The surface covered by this binder is a patch of helices and neighbouring loops on a two-component response regulator from Azorhizobium. The binder is a 93-residue minibinder that lays its second and third helices against the patch. All structures here are computed, and whether binding rises or falls is a prediction that no experiment has checked.

The target sequence, which may be one domain of the protein, is: MTAPLIAFIDDDPAIGEAIANFFAAYDYEAAVFNDAETFLASTAIDRADCIITDVRLGGMSGLDLLDRLRARPACPPVIVITAFPQDAIRNRALSAGATAFFLKPLPMDELLTSVMQALAKGFDGTQ

The starting binder is: MSEEERERYRRILLDLLEQLLALNERYGGDPYLRRSIELYLQMLRALSKALEAGELPERVLRKQVRAFRRFIRDVEEEDRRRGRRGGRRRRRA

Backbone model:
């Protein structure tokens, strides 16, 4: 059995390693991508059990990525994060099918709970 | 985890909190470092909640404490690097 894979897409180099280490401590595998295009070209697109994407990316936006992922036959839960507190962004993310939406600075306890809930459908949580 | 181990980790997390707050005060004007420090503060809050709820395996705590210490070390190294370069001017390419 393989550890659940979390894909994290955010162009801010300040947070990627910290996020990966945070989830790794819970025995999740984390793959960090600095843009949507690299994620879409990777094997993680077919392997991810949960996807976390920032809205503002250097290329394709996280909302455009969400639309692409939701158009696929199988799409894992997608959590959208952003530094921008605009209702329009939140409404677009939720309408497009985001499982959850969080503002930065990230509420890590709530984010972790959302990820664990997303993974729990196929996860044996006995430790 | 024993109550003694939980108390030890509680003290460790408080020490990390103090260190992160000091970094935030010193470097909070740097947008890159501020975002990193804020993330680690949020992660520390999550760990403290889990510790008090009795839901956190020691191995998770150990790994996280190691990551926090590494981050703090990295910020201090960046400060030294900036000090070495902070001879008031950028180097020519």
């Amino acid at each position: 059995m393989t550890a659940p894979l979390i894909a994290f897409i955010d162009d801010d180099p300040a947070i990627g390693e910290a996020i990966a280490n945070f989830f790794a401590a819970y025995d999740y595998e984390a793959a960090v991508f600095n843009d949507a295009e690299t994620f879409l070209a990777s094997t993680a697109i077919d392997r991810a059990d949960c996807i976390i994407t920032d809205v503002r990316l250097g290329g394709m936006s996280g909302l455009d990525l969400l639309d692409r992922l939701r158009a696929r036959p199988a799409c894992p839960p997608v959590i959208v994060i952003t530094a921008f507190p605009q209702d329009a962004i939140r409404n677009r993310a939720l309408s497009a099918g985001a499982t959850a939406f969080f503002l930065k600075p990230l509420p890590m306890d709530e984010l972790l709970t959302s990820v664990m809930q997303a993974l729990a459908k196929g996860f044996d949580g006995t430790q | 985890m024993s109550e003694e181990e939980r108390e030890r980790y509680r003290r460790i997390l408080l020490d990390l909190l103090e260190q992160l707050l000091a970094l935030n005060e010193r470097y909070g004007g740097d947008p890159y470092l501020r975002r990193s420090i804020e993330l680690y503060l949020q992660m520390l809050r999550a760990l403290s909640k889990a510790l008090e709820a009795g839901e956190l395996p020691e191995r998770v705590l150990r790994k996280q404490v190691r990551a926090f210490r590494r981050f703090i070390r990295d910020v201090e190294e960046e400060d030294r690097r900036r000090g070495r370069r902070g001879g008031r001017r950028r180097r020519r390419a």

Every edit is made in the binder. Each variant is built from and compared with the best design so far, called the reference.

What does histidine in place of Gln64 do? This third-helix glutamine hydrogen-bonds to the backbone of the target's Phe22 and lies against Phe22 and Ala25. The edit is expected to hurt badly and is dropped. No reliable binding arrangement emerges, perhaps because a rigid ring cannot reach the backbone as glutamine does.

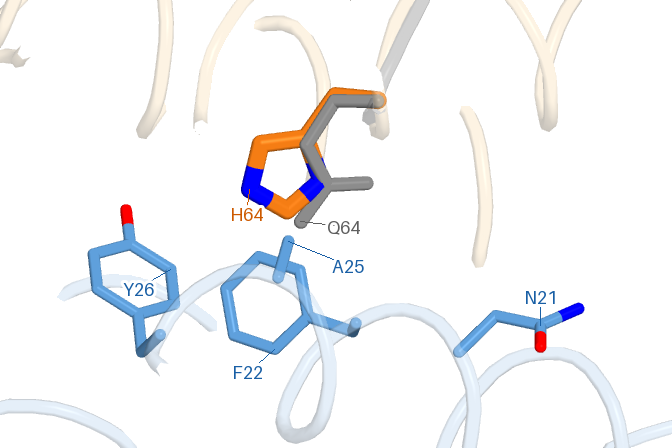
Histidine at 64, overlaid on the reference pose near target Phe22 and Ala25, with the old side chain gray, the new one orange and the target's residues blue. Only one of the repeated predictions is pictured each time, with dashes for its possible hydrogen bonds; the text follows the consensus of the predictions, so the two can differ.

How does phenylalanine in place of Val60 fare? The valine, also on the third helix, rests on the target's Ala25 and Tyr26. It is expected to hurt a great deal, so valine stays. The model cannot place this binder with confidence, and the ring may be too large for the space.

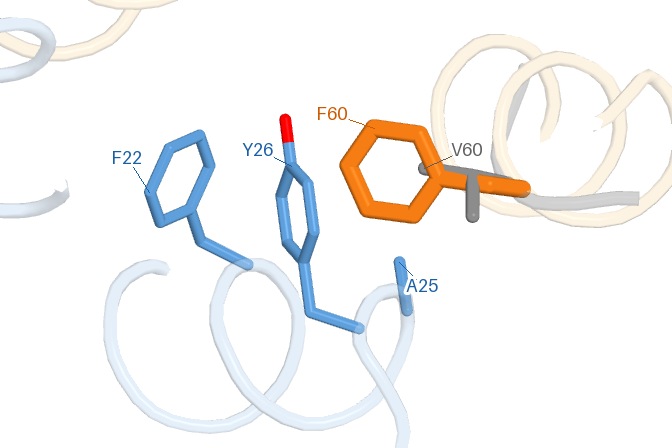
Phenylalanine at 60, overlaid on the reference pose near target Phe22, Ala25 and Tyr26.

What about leucine in place of Gln42, with asparagine in place of Leu47? On the second helix, Gln42 touches the target's Met108, while Leu47 grazes its Tyr26. The pair is expected to hurt and is set aside. With no trustworthy pose, neither edit can be singled out, though losing a leucine could loosen the binder's own packing.

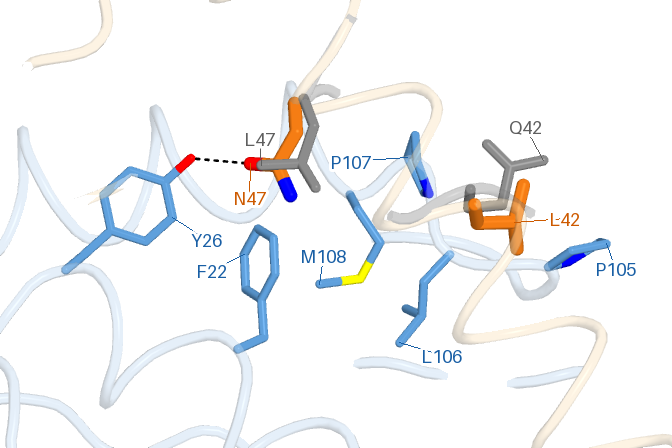
Leucine at 42 and asparagine at 47, with target Phe22, Tyr26 and Pro105 through Met108.

Does isoleucine in place of Leu56 matter? This leucine sits in the loop before the third helix and leans on the target's Tyr26. The edit is expected to help, and the variant becomes the reference. Isoleucine only brushes Tyr26, so added contact does not explain the gain. Its branching may suit the loop better.

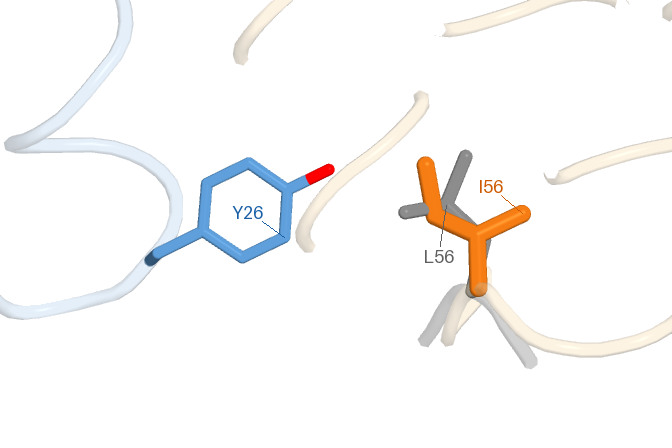
Isoleucine at 56 beside target Tyr26.

With Ile56 present, what comes of histidine in place of Gln64? The glutamine still bonds to the backbone of the target's Phe22 and touches Phe22 and Ala25. Once again the edit is expected to hurt severely and is discarded. The pose is uncertain here too, consistent with a need for glutamine's reach and amide group.

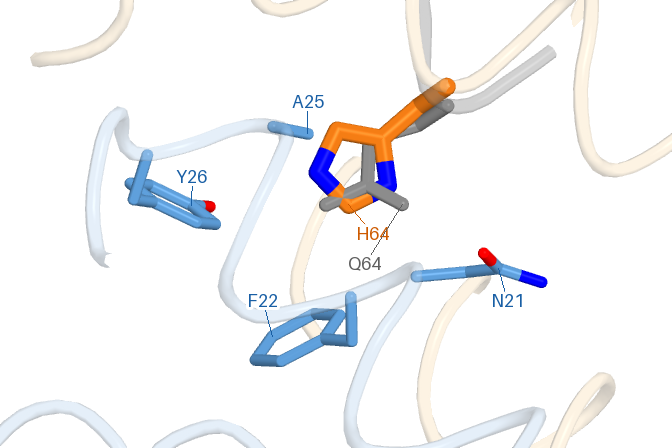
Histidine at 64 with target Asn21, Phe22, Ala25 and Tyr26.

And phenylalanine in place of Val60, on this same reference? The valine still sits against the target's Ala25 and Tyr26. This too is expected to hurt badly, and valine is retained. No dependable pose appears, which suggests that the loop edit has made no room for a ring.

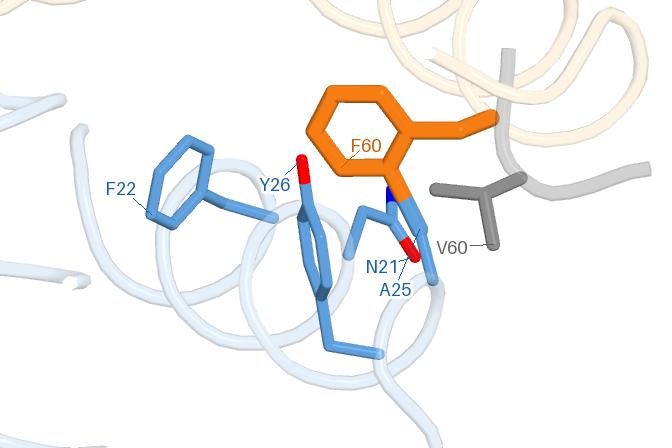
Phenylalanine at 60 with target Asn21, Phe22, Ala25 and Tyr26.

What follows from asparagine in place of Ala67? This third-helix alanine scarcely reaches the target's Asn21. The edit is expected to help greatly and is carried forward. The new side chain hydrogen-bonds to the backbone of Asn21. A short, neutral amide seems well matched to the gap, and probably anchors the helix one turn along from the binder's Gln64.

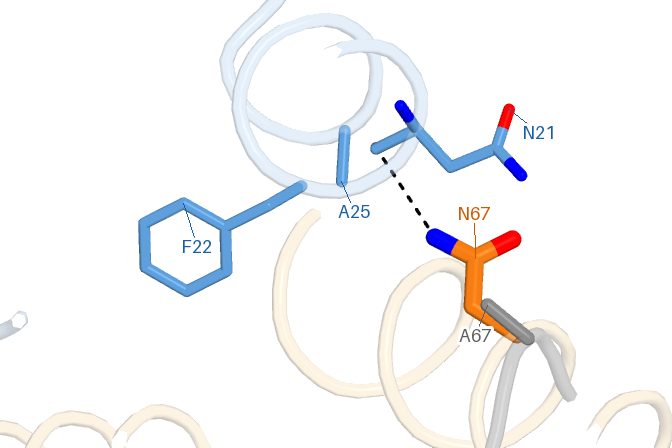
Asparagine at 67 with target Asn21, Phe22 and Ala25.

What is the effect of alanine in place of Glu18, with aspartate in place of Arg26? Both belong to the binder's first helix, and neither keeps contact with the target. Together they are expected to make little difference, so the reference stands. The replacements also stay clear of the target, which probably explains the indifference.

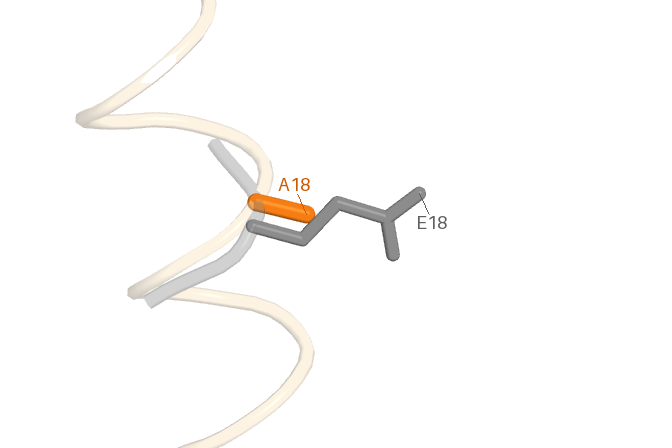
Alanine at binder position 18, with no target residue near enough to draw.

How does the binder take glutamate in place of Arg59 and isoleucine in place of Lys63? Both third-helix residues form salt bridges with the target's Asp27, and Lys63 also lies on its Ala25. The combination is expected to hurt heavily and is not kept. Its pose is unresolved. Removing the positive charges and bringing an acid toward Asp27 is a likely cause, but the edits' shares cannot be separated.

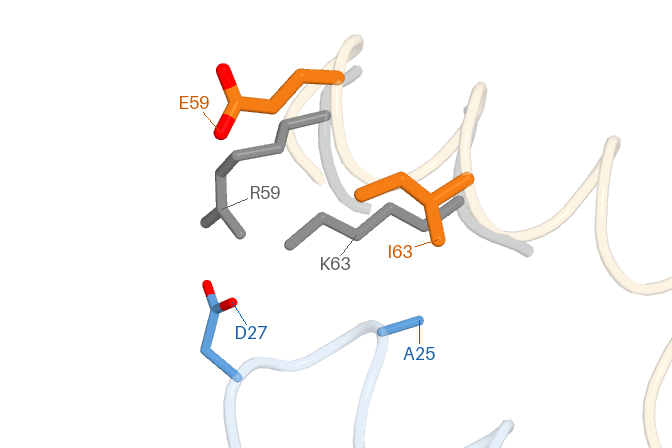
Glutamate at 59 and isoleucine at 63, overlaid on the reference pose near target Ala25 and Asp27.

What happens with phenylalanine in place of Ile56? The loop isoleucine has only a glancing contact with the target's Tyr26. The edit is expected to hurt considerably, and isoleucine remains. Phenylalanine does settle against Tyr26, but so did leucine, and both trail isoleucine. Loop shape may count for more here than contact with the tyrosine.

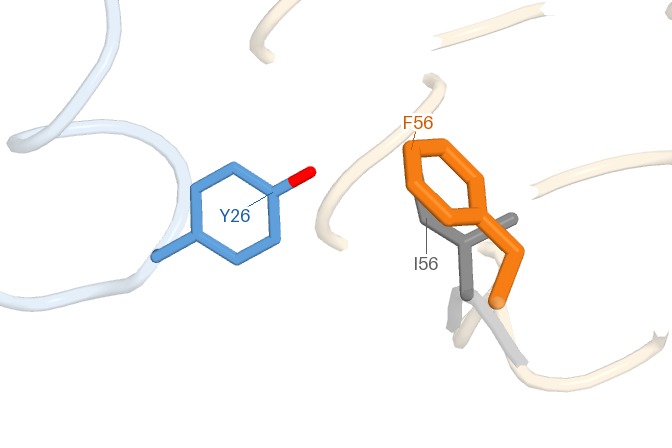
Phenylalanine at 56 beside target Tyr26.

Where does aspartate in place of Lys49 lead? This second-helix lysine lies along the target's Asp109 and forms a salt bridge with it. The swap is expected to hurt, so it is left behind. The new aspartate sits close to Asp109, presumably turning attraction into repulsion.

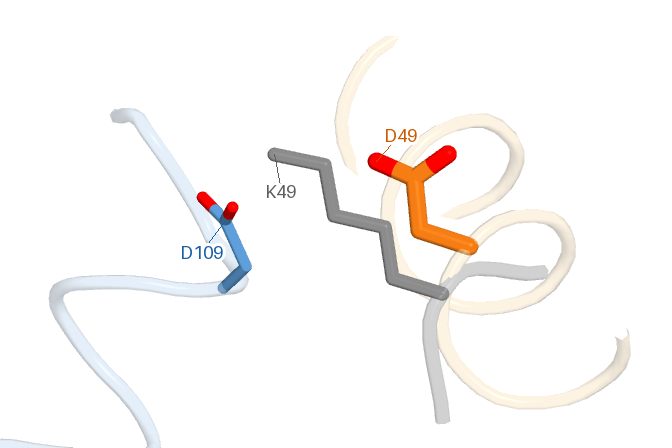
Aspartate at 49 near target Asp109.

What changes with valine in place of Leu39? From the second helix, the leucine nestles against the target's Ile15, Ile19 and Met108. Predicted binding is about level, and the reference keeps leucine. Valine merely skims the target's Ile15 and Ala18, and the binder's Met43 loses touch with Ile19. The contacts do not explain why this thinner packing costs so little.

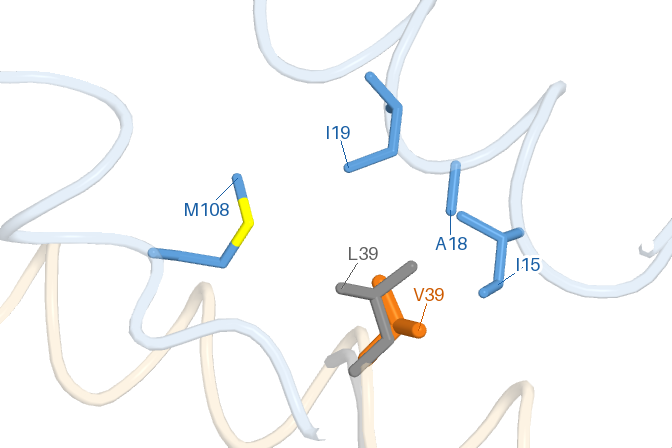
Valine at 39 with target Ile15, Ala18, Ile19 and Met108.

How about glutamate in place of Asn67? The asparagine holds a hydrogen bond to the backbone of the target's Asn21. This edit is expected to hurt sharply and is rejected. Glutamate rests on Asn21 without that bond, and the binder's Met43 parts from the target's Ile19. A charged carboxylate cannot donate a hydrogen bond as an amide can, which likely accounts for the loss.

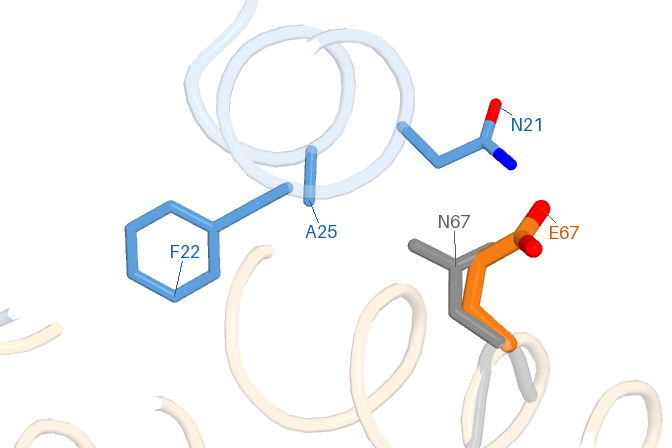
Glutamate at 67 with target Asn21, Phe22 and Ala25.

What do glutamine in place of Ala50 and histidine in place of Arg88 bring? Neither the second-helix alanine nor the arginine in the binder's tail has a lasting target contact. The pair is expected to be roughly neutral and is not adopted. Gln50 touches and hydrogen-bonds to the target's Tyr26, while His88 stays away. A bond at the edge of the interface may do little more than replace one to water.

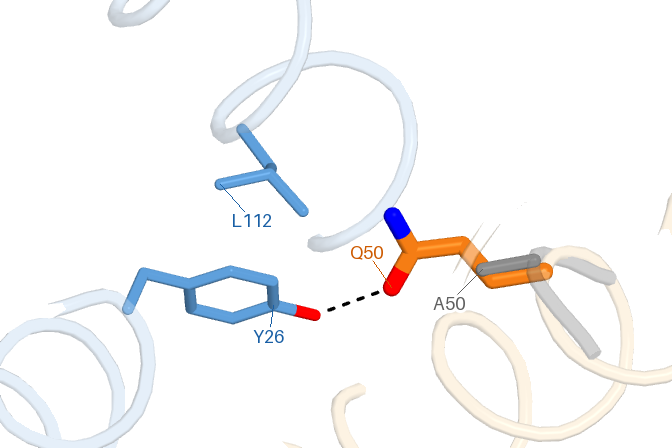
Glutamine at 50 with target Tyr26 and Leu112.

What results from leucine in place of Ser36, with alanine in place of Asn67? The second-helix serine hydrogen-bonds to the backbone of the target's Ala14, and the asparagine to that of its Asn21. Together the edits are expected to hurt, leaving the reference unchanged. Leu36 covers the target's Ala14 and Ile15, and the binder's Tyr32 gains a hydrogen bond to the target's Asp12, but Ala67 holds no steady contact. Undoing the asparagine edit is the likelier cause, since that edit alone gave a large predicted gain.

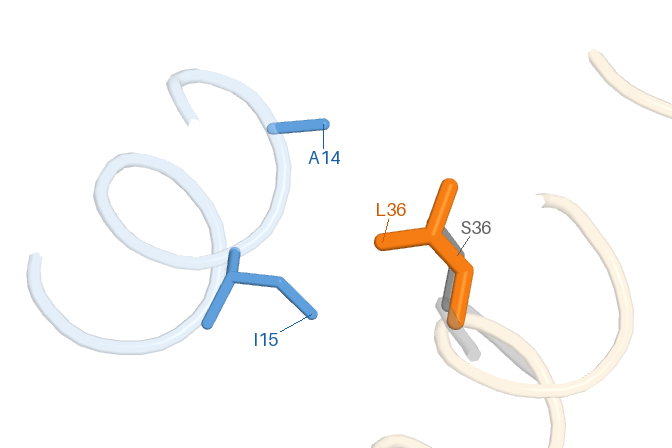
Leucine at 36 with target Ala14 and Ile15.

How do asparagine in place of Met43 and phenylalanine in place of Gln64 work together? The second-helix methionine fits among the target's Ala18, Ile19, Phe22 and Met108, while the glutamine bonds to the Phe22 backbone and touches Phe22 and Ala25. They are expected to hurt badly, and both are dropped. No convincing pose is found. Either could be responsible, as one puts a polar group in a greasy patch and the other removes a hydrogen-bonding amide.

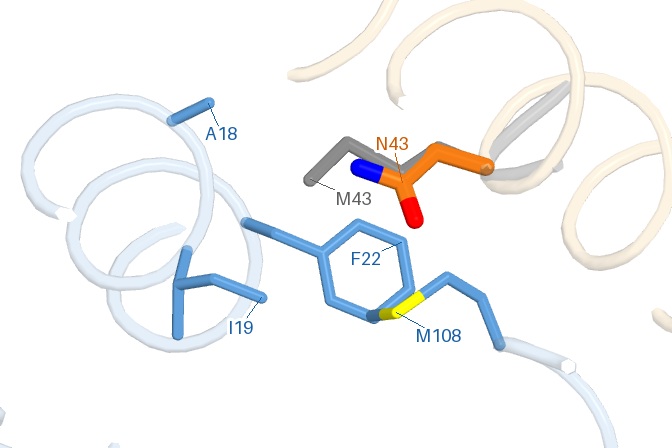
Asparagine at 43, overlaid on the reference pose near target Ala18, Ile19, Phe22 and Met108.

What does aspartate in place of Met43 do by itself? The methionine fills that same patch of target Ala18, Ile19, Phe22 and Met108. The edit is expected to hurt greatly, so methionine stays. The binder again lacks a reliable placement. A short, charged side chain would leave the space unfilled and be costly to bury, suggesting that this position needs a nonpolar residue.

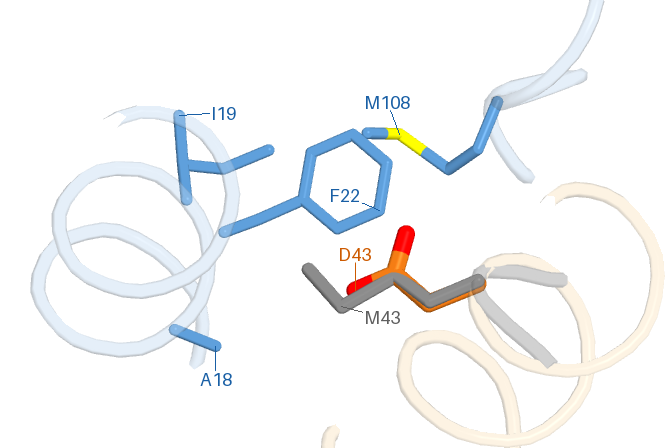
Aspartate at 43, overlaid on the reference pose near target Ala18, Ile19, Phe22 and Met108.

What comes of lysine in place of Tyr32, with leucine in place of Ser36? Early in the second helix, the tyrosine lies on the target's Pro13 and Ala14, and the serine bonds to the Ala14 backbone. This pairing is expected to help, and it becomes the reference. Leu36 sits on the target's Ala14 and Ile15, Lys32 makes no lasting contact, and the binder's Arg35 loses its salt bridge to the target's Asp12. Broader nonpolar packing may outweigh those losses, although neither edit is tested alone.

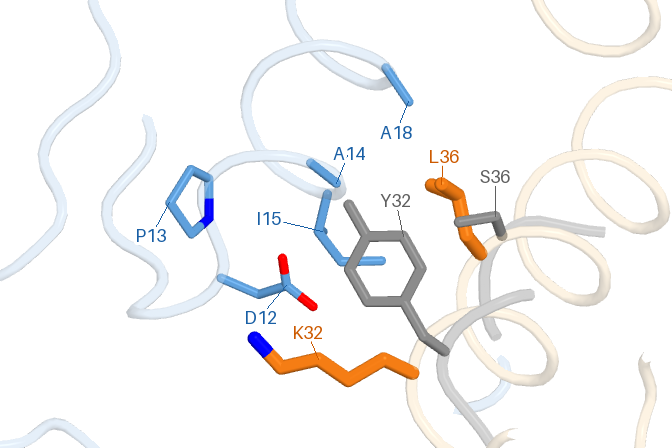
Lysine at 32 and leucine at 36, with target Asp12 through Ile15 and Ala18.

What about threonine in place of Leu39, with valine in place of Gln42? The leucine contacts the target's Ile15, Ile19 and Met108, and the glutamine its Leu106 and Met108. The two are expected to hurt severely and are not retained. The binder takes a different pose, with Thr39 bonding to the backbone of the target's Ala18 and touching Ala18, Phe22 and Met108, and Val42 resting on Ala18. Valine at 39 was tolerated, so threonine's polarity, the edit at 42, or both may matter more than shortening Leu39.

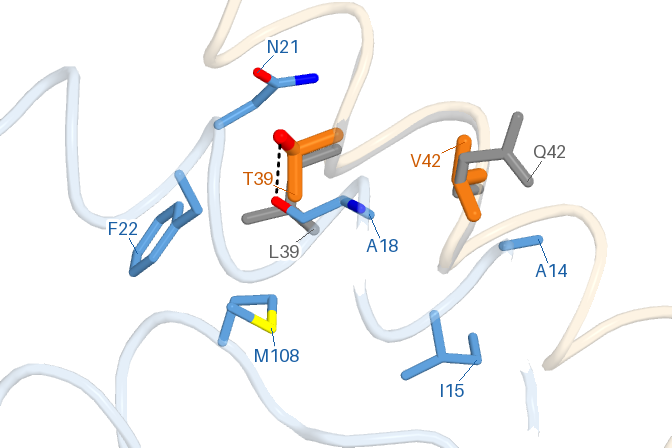
Threonine at 39 and valine at 42, with the old binder overlaid on the new pose near target Ala18, Phe22 and Met108.

The best design overall carries Lys32, Leu36, Ile56 and Asn67. It has a confidently modelled interface and is predicted to bind far better than the starting binder.

Its sequence is: MSEEERERYRRILLDLLEQLLALNERYGGDPKLRRLIELYLQMLRALSKALEAGEIPERVLRKQVRNFRRFIRDVEEEDRRRGRRGGRRRRRA

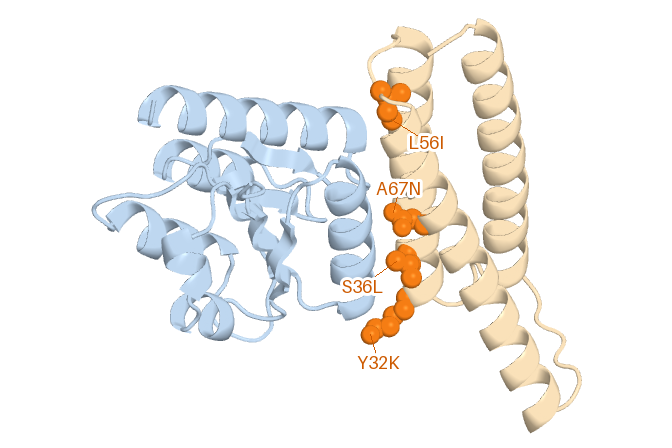
The final complex, with the target pale blue, the binder pale orange and the side chains that differ from the start as orange spheres.

For this target, the predictions favor a nonpolar centre flanked by neutral amides and positive charges. The binder's Met43 fills the patch around the target's Ala18, Ile19, Phe22 and Met108, with leucine or valine acceptable at 39. Leu36 extends that cover to the target's Ala14 and Ile15, though its predicted benefit is seen only alongside Lys32. The binder's Gln64 and Asn67 supply amides to the backbone of the target's Phe22 and Asn21. Its Lys49 meets the target's Asp109, while its Arg59 and Lys63, tested only together, meet Asp27. Near the target's Tyr26, the compact Val60 and Ile56 are preferred.

The predictions weigh against aromatic rings at binder positions 56, 60 and 64, short polar residues at 43, and acids at 67 or facing the target's aspartates. They also give no reason to replace Gln42, which changes only in unfavorable pairs, or to chase extra contact with the target's Tyr26.